# Editing a minibinder against a bacterial periplasmic heavy metal sensor

The target is a periplasmic heavy metal sensor from bacteria.

Target sequence: MTADWRKLLPALLAAFALGAAFGSWAQRLGGPRHRMMPPPPAMIVARLDRELKLDPEQRRAVLELLEARRPAAEGLLKEGFEKMEELRRSVHAEVRVLLRPDQQTKLDAFTERMEARRRKRWGEPKK

Starting binder sequence: DEEAVRAARTALDIVDEIKRILEENPDLSERERELLLAEGNFHFGEFNGIMHYLHERKERDGEPPTEEEEILFDAWIAMFL

Predicted complex (target, then binder):
Amino acid sequence: MTADWRKLLPALLAAFALGAAFGSWAQRLGGPRHRMMPPPPAMIVARLDRELKLDPEQRRAVLELLEARRPAAEGLLKEGFEKMEELRRSVHAEVRVLLRPDQQTKLDAFTERMEARRRKRWGEPKK
Amino acid sequence: DEEAVRAARTALDIVDEIKRILEENPDLSERERELLLAEGNFHFGEFNGIMHYLHERKERDGEPPTEEEEILFDAWIAMFL
């Protein structure tokens, strides 16, 4: 049974990678920042105020806290995507070992096409 | 935009399900955890992107959120609190 995770994991991650590239709503909506940004701090404060009835000093203090923590939240969102990409690269290498040379060439072309799409998404509102 | 709201709901439900599985199964193999985390992170990013889209549309159009959208916006900010 040592091979069941080897058989299952590559298939699931390949399907995951294909589904992510093919069905991404963020990609379809065209916004380069949508996935990497936390909610606007002013929006969070407004909703908290509605629920908790914040006084003016609390509103200001919460807003300042959220603004100060925003870079950390953005960093965590980016880290999550980077972890996913690291896993995809690992699975790619494992799958590639199982393929014939002609299949390896096709996999490499497919992967490059998907990577080109991701690079465009991050840098190209004007492209 | 009913399709975007449905997509956000689906992404949120998947994220919540994955969190529950991770919490209820602390003995998962390292590879199983890595797969679930990758799946969860993808759908979390999808939810986050869709919610920014919906927020920007509501701000631009001046239209008040529907009851379902209010629930989604509350869930969205709660993920960062």

All structures and binding outcomes here are computed predictions, not measurements.

## 1. A38Y+L81Y

A38Y+L81Y is less likely to bind than the starting design, by the model. Binder Ala38, in helix 2, only grazes target Phe16, Met84 and Leu87, while the binder's terminal Leu81 rests against target Leu48. Tyrosine may be too bulky at either site, but the variant cannot be placed reliably, so the cause stays open. The starting sequence remains the working design.

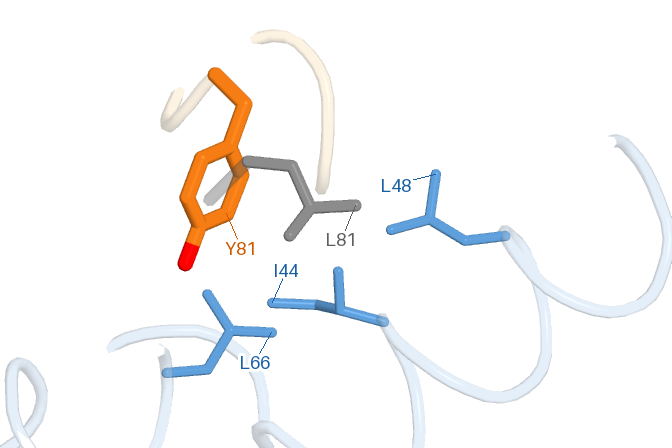
L81Y near target Ile44, Leu48 and Leu66, with the old side chain gray, the new one orange and target residues blue. Dashes in these pictures mark polar contacts in a single prediction; the discussion ignores those that don't recur across predictions.

## 2. D74M

D74M makes the design far more likely to bind, by the model. In helix 3, binder Asp74 forms salt bridges with target Arg47 and Arg50 but sits near the like-charged Glu51. Methionine instead lies against target Arg47, Glu51, Phe110 and Met114, and binder Ile77 also reaches Phe110. Nonpolar packing and relief from repulsion apparently outweigh the lost salt bridges. D74M enters the working design.

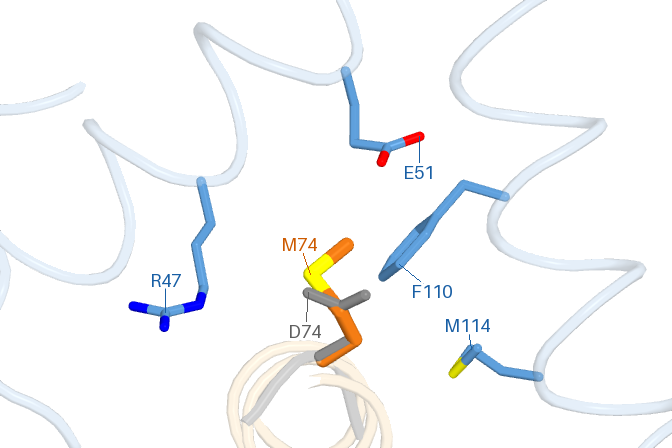
D74M among target Arg47, Glu51, Phe110 and Met114, with the old binder laid onto the new pose.

## 3. D13Y+Y53N

The model rates D13Y+Y53N more likely to bind. In helix 1, binder Asp13 pairs with target Arg121, whereas Tyr13 meets target Trp122, a plausible aromatic partner. In helix 2, binder Tyr53 touches target Leu29, whereas Asn53 only skims Pro32. Binder Asp16 also gains a salt bridge to target Arg118. Neither edit can be credited alone, and both are carried forward.

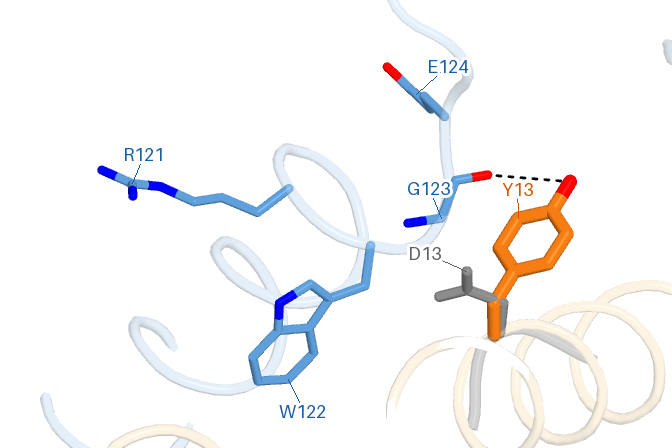
D13Y beside target Arg121, Trp122, Gly123 and Glu124.

## 4. N25S+F73Y

With N25S+F73Y, predicted binding is far less likely. The binder's loop residue Asn25 brushes target Trp5, and serine has no lasting contact. In helix 3, binder Tyr73 keeps the phenylalanine's contacts with target Met43 and Arg47. Elsewhere, binder Ile21 leaves Trp5 and binder Asn48 loses its hydrogen bond to the target His34 backbone. These modest changes do not clearly explain so large a drop. Neither edit is kept.

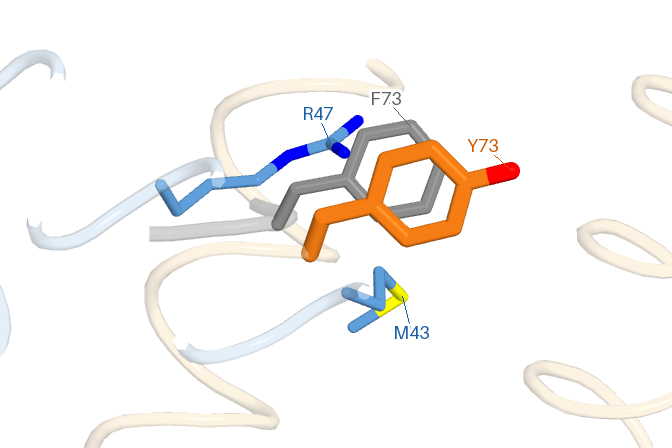
F73Y beside target Met43 and Arg47.

## 5. I18D+L72I

I18D+L72I is far less likely to bind, by the model, and is discarded. Binder Ile18, in helix 1, lightly touches target Phe81, and binder Leu72, in helix 3, rests on target Trp122. No dependable pose emerges for the variant. A charge at a nonpolar site could disturb packing, as could a beta-branched residue within a helix.

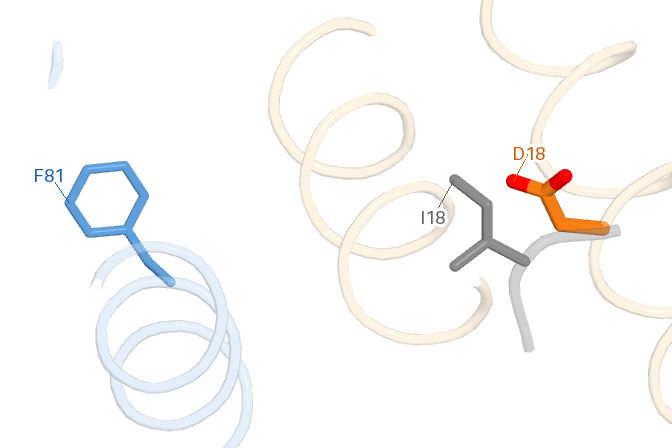
I18D near target Phe81.

## 6. D16F+E39S

D16F+E39S lowers the modelled likelihood of binding. In helix 1, binder Phe16 touches target Arg118 and Trp122 but cannot keep the aspartate's salt bridge to Arg118. In helix 2, binder Ser39 still touches the target's own Phe16, without the glutamate's hydrogen bond to its backbone. The added aromatic contact seemingly fails to repay these polar losses. The working design is unchanged.

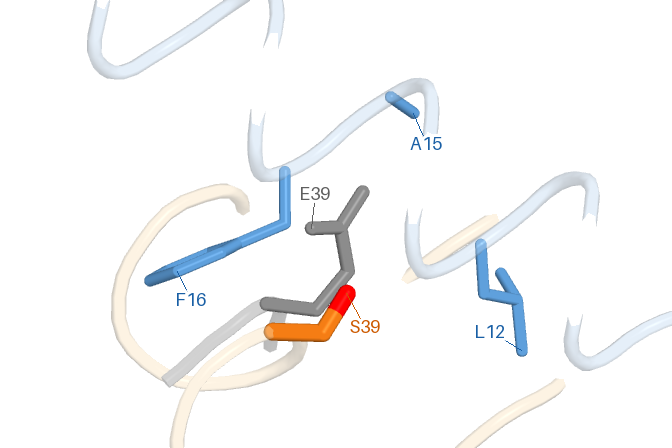
E39S near target Leu12, Ala15 and Phe16.

## 7. N41W

By the model, N41W is far less likely to bind. Binder Asn41, in helix 2, fits against target Gly80 and Phe81 and hydrogen-bonds to the Phe81 backbone. Tryptophan additionally reaches target Leu77 and Met84, but the hydrogen bond disappears, the pose shifts, and binder Asp16 loses its salt bridge to target Arg118. The large ring probably pushes the binder out of register, so touching more residues need not help. The edit is dropped.

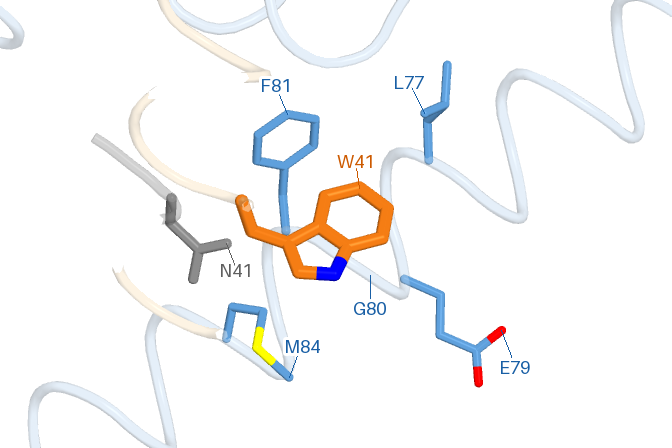
N41W among target Leu77, Gly80, Phe81 and Met84.

## 8. F44N+F73A

F44N+F73A comes out far less likely to bind in the model. Binder Phe44, in helix 2, covers target Leu77 and Phe81, and binder Phe73, in helix 3, lies against target Met43 and Arg47. Removing both rings presumably strips away useful nonpolar surface, although the variant's placement is too uncertain to confirm this. Both phenylalanines stay.

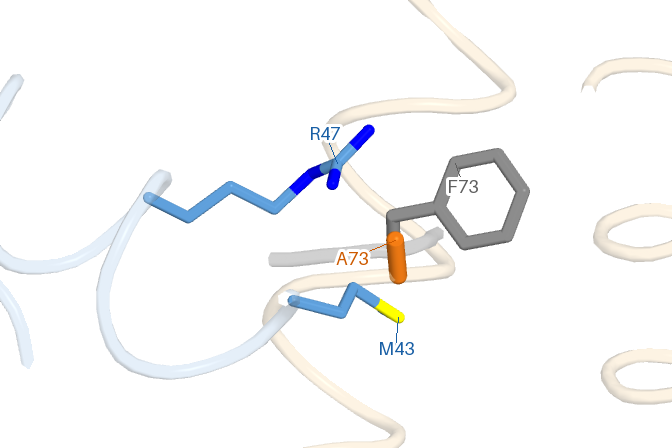
F73A near target Met43 and Arg47, with the variant laid onto the earlier design's pose.

## 9. Y13D+N41W

For Y13D+N41W, the model finds binding far less likely. Returning binder position 13 to aspartate gives up the contact with target Trp122. Binder Trp41 again spreads onto target Leu77 and Met84 while losing the hydrogen bond to Phe81, and the pose again moves. Since N41W alone causes a large drop, this variant says little about Tyr13. Neither edit is retained.

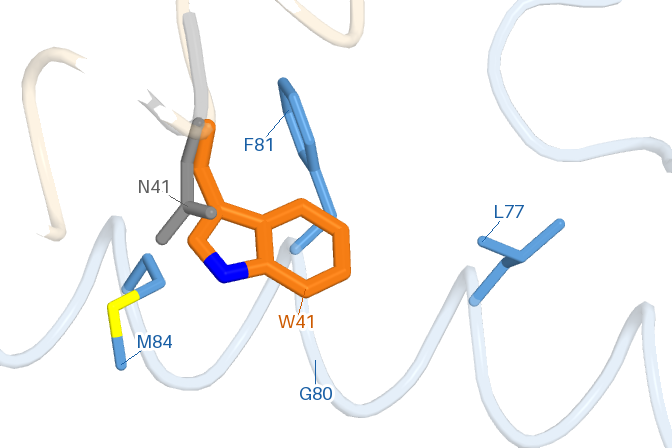
N41W among target Leu77, Gly80, Phe81 and Met84, with the old binder laid onto the new pose.

## 10. L35F+F44I

L35F+F44I leaves the design far less likely to bind, by the model. Along helix 2, binder Leu35 meets target Leu13, and binder Phe44 meets target Leu77 and Phe81. The variant has no trustworthy pose to inspect. Both replacements are hydrophobic, which suggests that size and shape matter at one site or both. The pair is set aside.

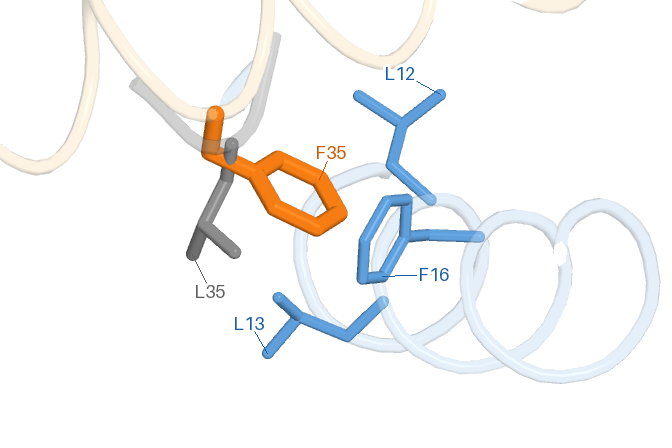
L35F near target Leu12, Leu13 and Phe16, with the variant laid onto the earlier design's pose.

## 11. D16Q+N41E

The model judges D16Q+N41E far less likely to bind. Glutamine removes the charge that pairs binder Asp16 with target Arg118. Glutamate puts a longer, charged side chain where binder Asn41 meets target Gly80 and Phe81, and it lacks the amide's hydrogen-bond donor. Either could be responsible, but the new contacts cannot be predicted with confidence. The working design stands.

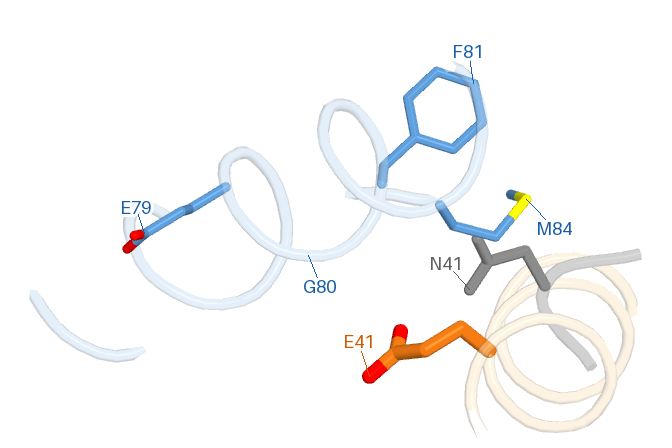
N41E near target Glu79, Gly80, Phe81 and Met84.

## 12. L28K+F80V

L28K+F80V makes binding far less likely, by the model. The binder's loop residue Leu28 leans on target Trp5, whereas lysine finds no steady partner. In helix 3, binder Phe80 spans target Pro38, Pro39, Leu77 and Met84, and valine reaches only Pro39. Binder Asp16 and Asn41 also lose their salt bridge and hydrogen bond, respectively. Thinner nonpolar packing plausibly loosens the wider interface. Both edits are dropped.

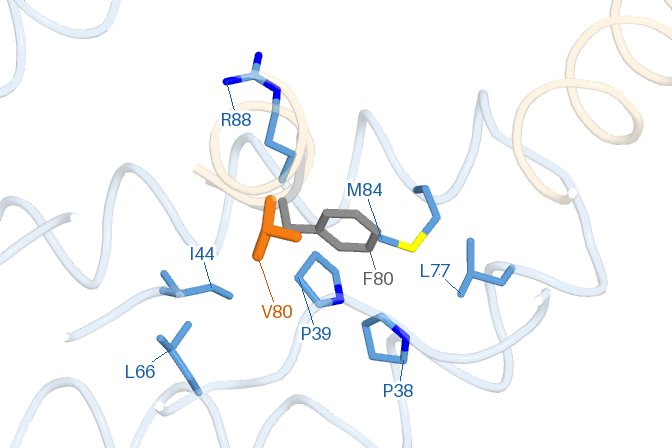
F80V with nearby target residues, including Pro38, Pro39, Leu77 and Met84.

## 13. E17R+A78L

E17R+A78L is more likely to bind, according to the model. In helix 1, binder Glu17 has no stable target contact, and Arg17 only grazes target Leu8. In helix 3, binder Leu78 meets target Phe110 and Met114 as alanine does, probably filling that nonpolar patch better. Binder Glu68 also gains a salt bridge to target Arg121. The edits are not tested separately, and both join the working design.

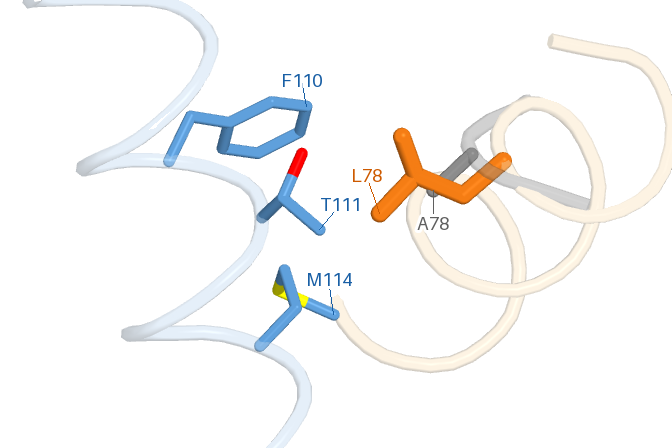
A78L beside target Phe110, Thr111 and Met114.

## 14. G45Y+A75E

G45Y+A75E raises the modelled likelihood of binding. In helix 2, binder Gly45 scarcely reaches target Arg35. Tyrosine lies against target Arg35, Met36 and Leu77 and hydrogen-bonds to the backbones of Leu77 and Gly80. In helix 3, binder Ala75 skims target Met114, while glutamate settles against it and forms a salt bridge with target Arg118. Filling a gap and complementing a charge may both contribute. Both edits are kept.

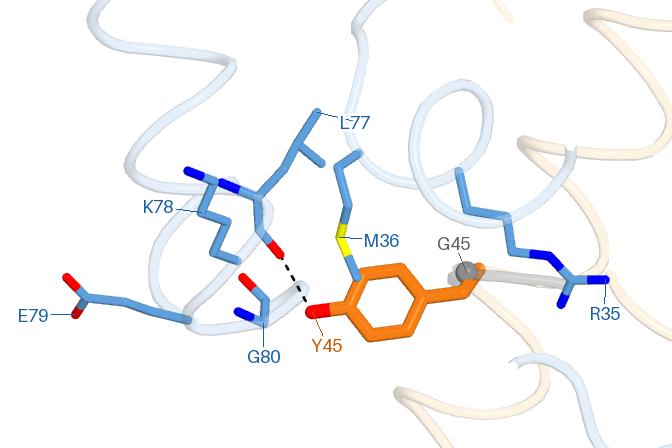
G45Y among target Arg35, Met36, Leu77 and Gly80.

## 15. N41G+M79W

With N41G+M79W, the design is far less likely to bind, by the model. Binder Gly41 loses the asparagine's hold on target Gly80 and Phe81 and only brushes Met84. In helix 3, binder Met79 grazes target Arg88, and tryptophan makes no lasting contact. The binder shifts, separating from target Arg118 and Trp122. This fits an anchoring role for Asn41, though Trp79 may share the blame. Neither edit is adopted.

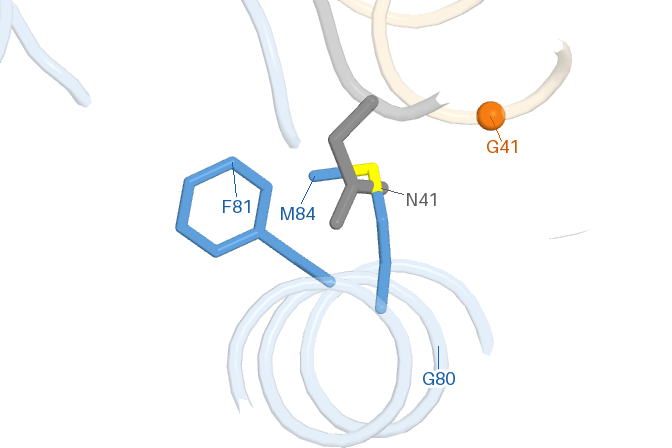
N41G near target Gly80, Phe81 and Met84.

## 16. Y13W

Y13W is about as likely to bind as the working design, by the model. Either ring at binder position 13 rests against target Trp122, although the variant loses the contact between binder Leu35 and target Leu13. The site appears to accept both aromatics without rewarding the larger one. Tyr13 stays.

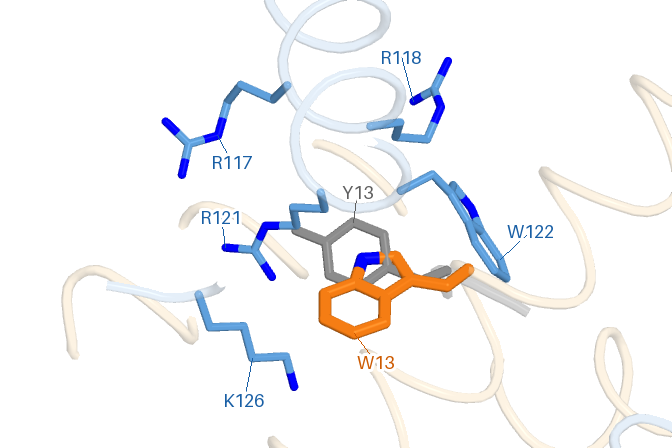
Y13W near target Arg117, Arg118, Arg121 and Trp122.

## 17. E46L+H55F

Predicted binding becomes far less likely with E46L+H55F. In helix 2, binder Glu46 only skirts target Arg35, whereas leucine engages target Phe22, Ala26 and Gln27. Binder Phe55 retains the histidine's contacts with target Pro40 and Met43. The pose moves, and helix 1 loses its contacts with target Arg118 and Trp122. The leucine may encourage a competing placement, but its effect is not isolated. Both edits are discarded.

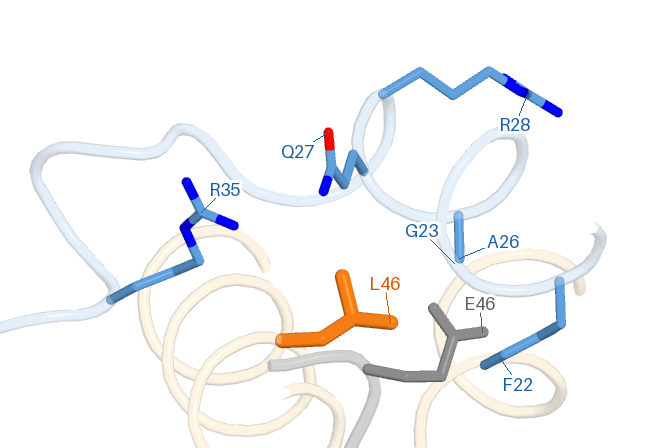
E46L near target Phe22, Ala26, Gln27 and Arg35.

## 18. R9M+N48T

R9M+N48T is less likely to bind, by the model. In helix 1, binder Met9 keeps the contact with target Arg121 while removing a like-charge pairing. In helix 2, binder Asn48 hydrogen-bonds to the backbones of target His34, Arg35 and Met37, whereas threonine simply touches target Leu77. Losing that network probably costs more than the charge relief returns. Neither edit is carried forward.

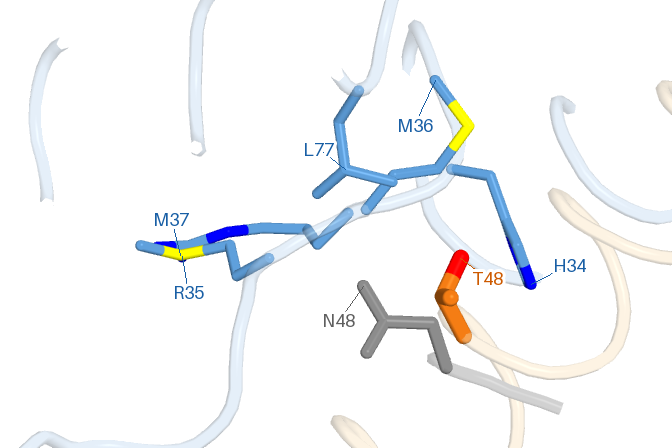
N48T near target His34, Arg35, Met37 and Leu77.

## The final design and what this target wants

The best design carries D13Y+E17R+G45Y+Y53N+D74M+A75E+A78L. By the model, it is far more likely to bind than the starting design, and its interface is predicted with confidence.

Final binder sequence: DEEAVRAARTALYIVDRIKRILEENPDLSERERELLLAEGNFHFYEFNGIMHNLHERKERDGEPPTEEEEILFMEWILMFL

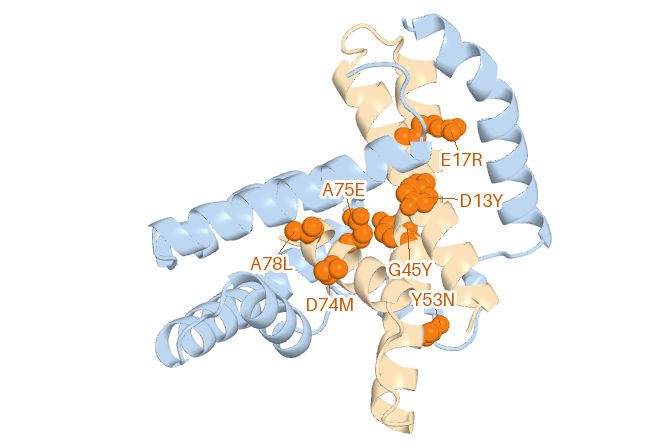
The whole final complex, with the target pale blue, the binder pale orange and side chains that differ from the start as orange spheres.

On binder helix 3, the predictions favor nonpolar side chains facing target Phe110 and Met114. Methionine in place of aspartate at position 74 is the only gain isolated to a single edit, and Leu78 fits the same pattern. Binder Glu75, together with Asp16 on helix 1, supplies negative charge opposite target Arg118. Tyrosine or tryptophan at binder position 13 suits target Trp122.

On helix 2, they favor side chains that hydrogen-bond to the target backbone: binder Asn41 to Phe81, Tyr45 to Leu77 and Gly80, and Asn48 to the stretch from His34 to Met37. The favored design also retains binder Leu28, Leu35, Phe44, Phe73 and Phe80 for nonpolar packing, though the evidence for these comes from paired edits.

The predictions argue most directly against tryptophan at binder position 41. Paired edits also suggest avoiding other replacements of Asn41, shrinking the interface phenylalanines, or neutralizing Asp16. Added hydrophobic contact is favored where it fills the existing interface, and disfavored where it comes with a shifted pose or lost hydrogen bonds to the target backbone.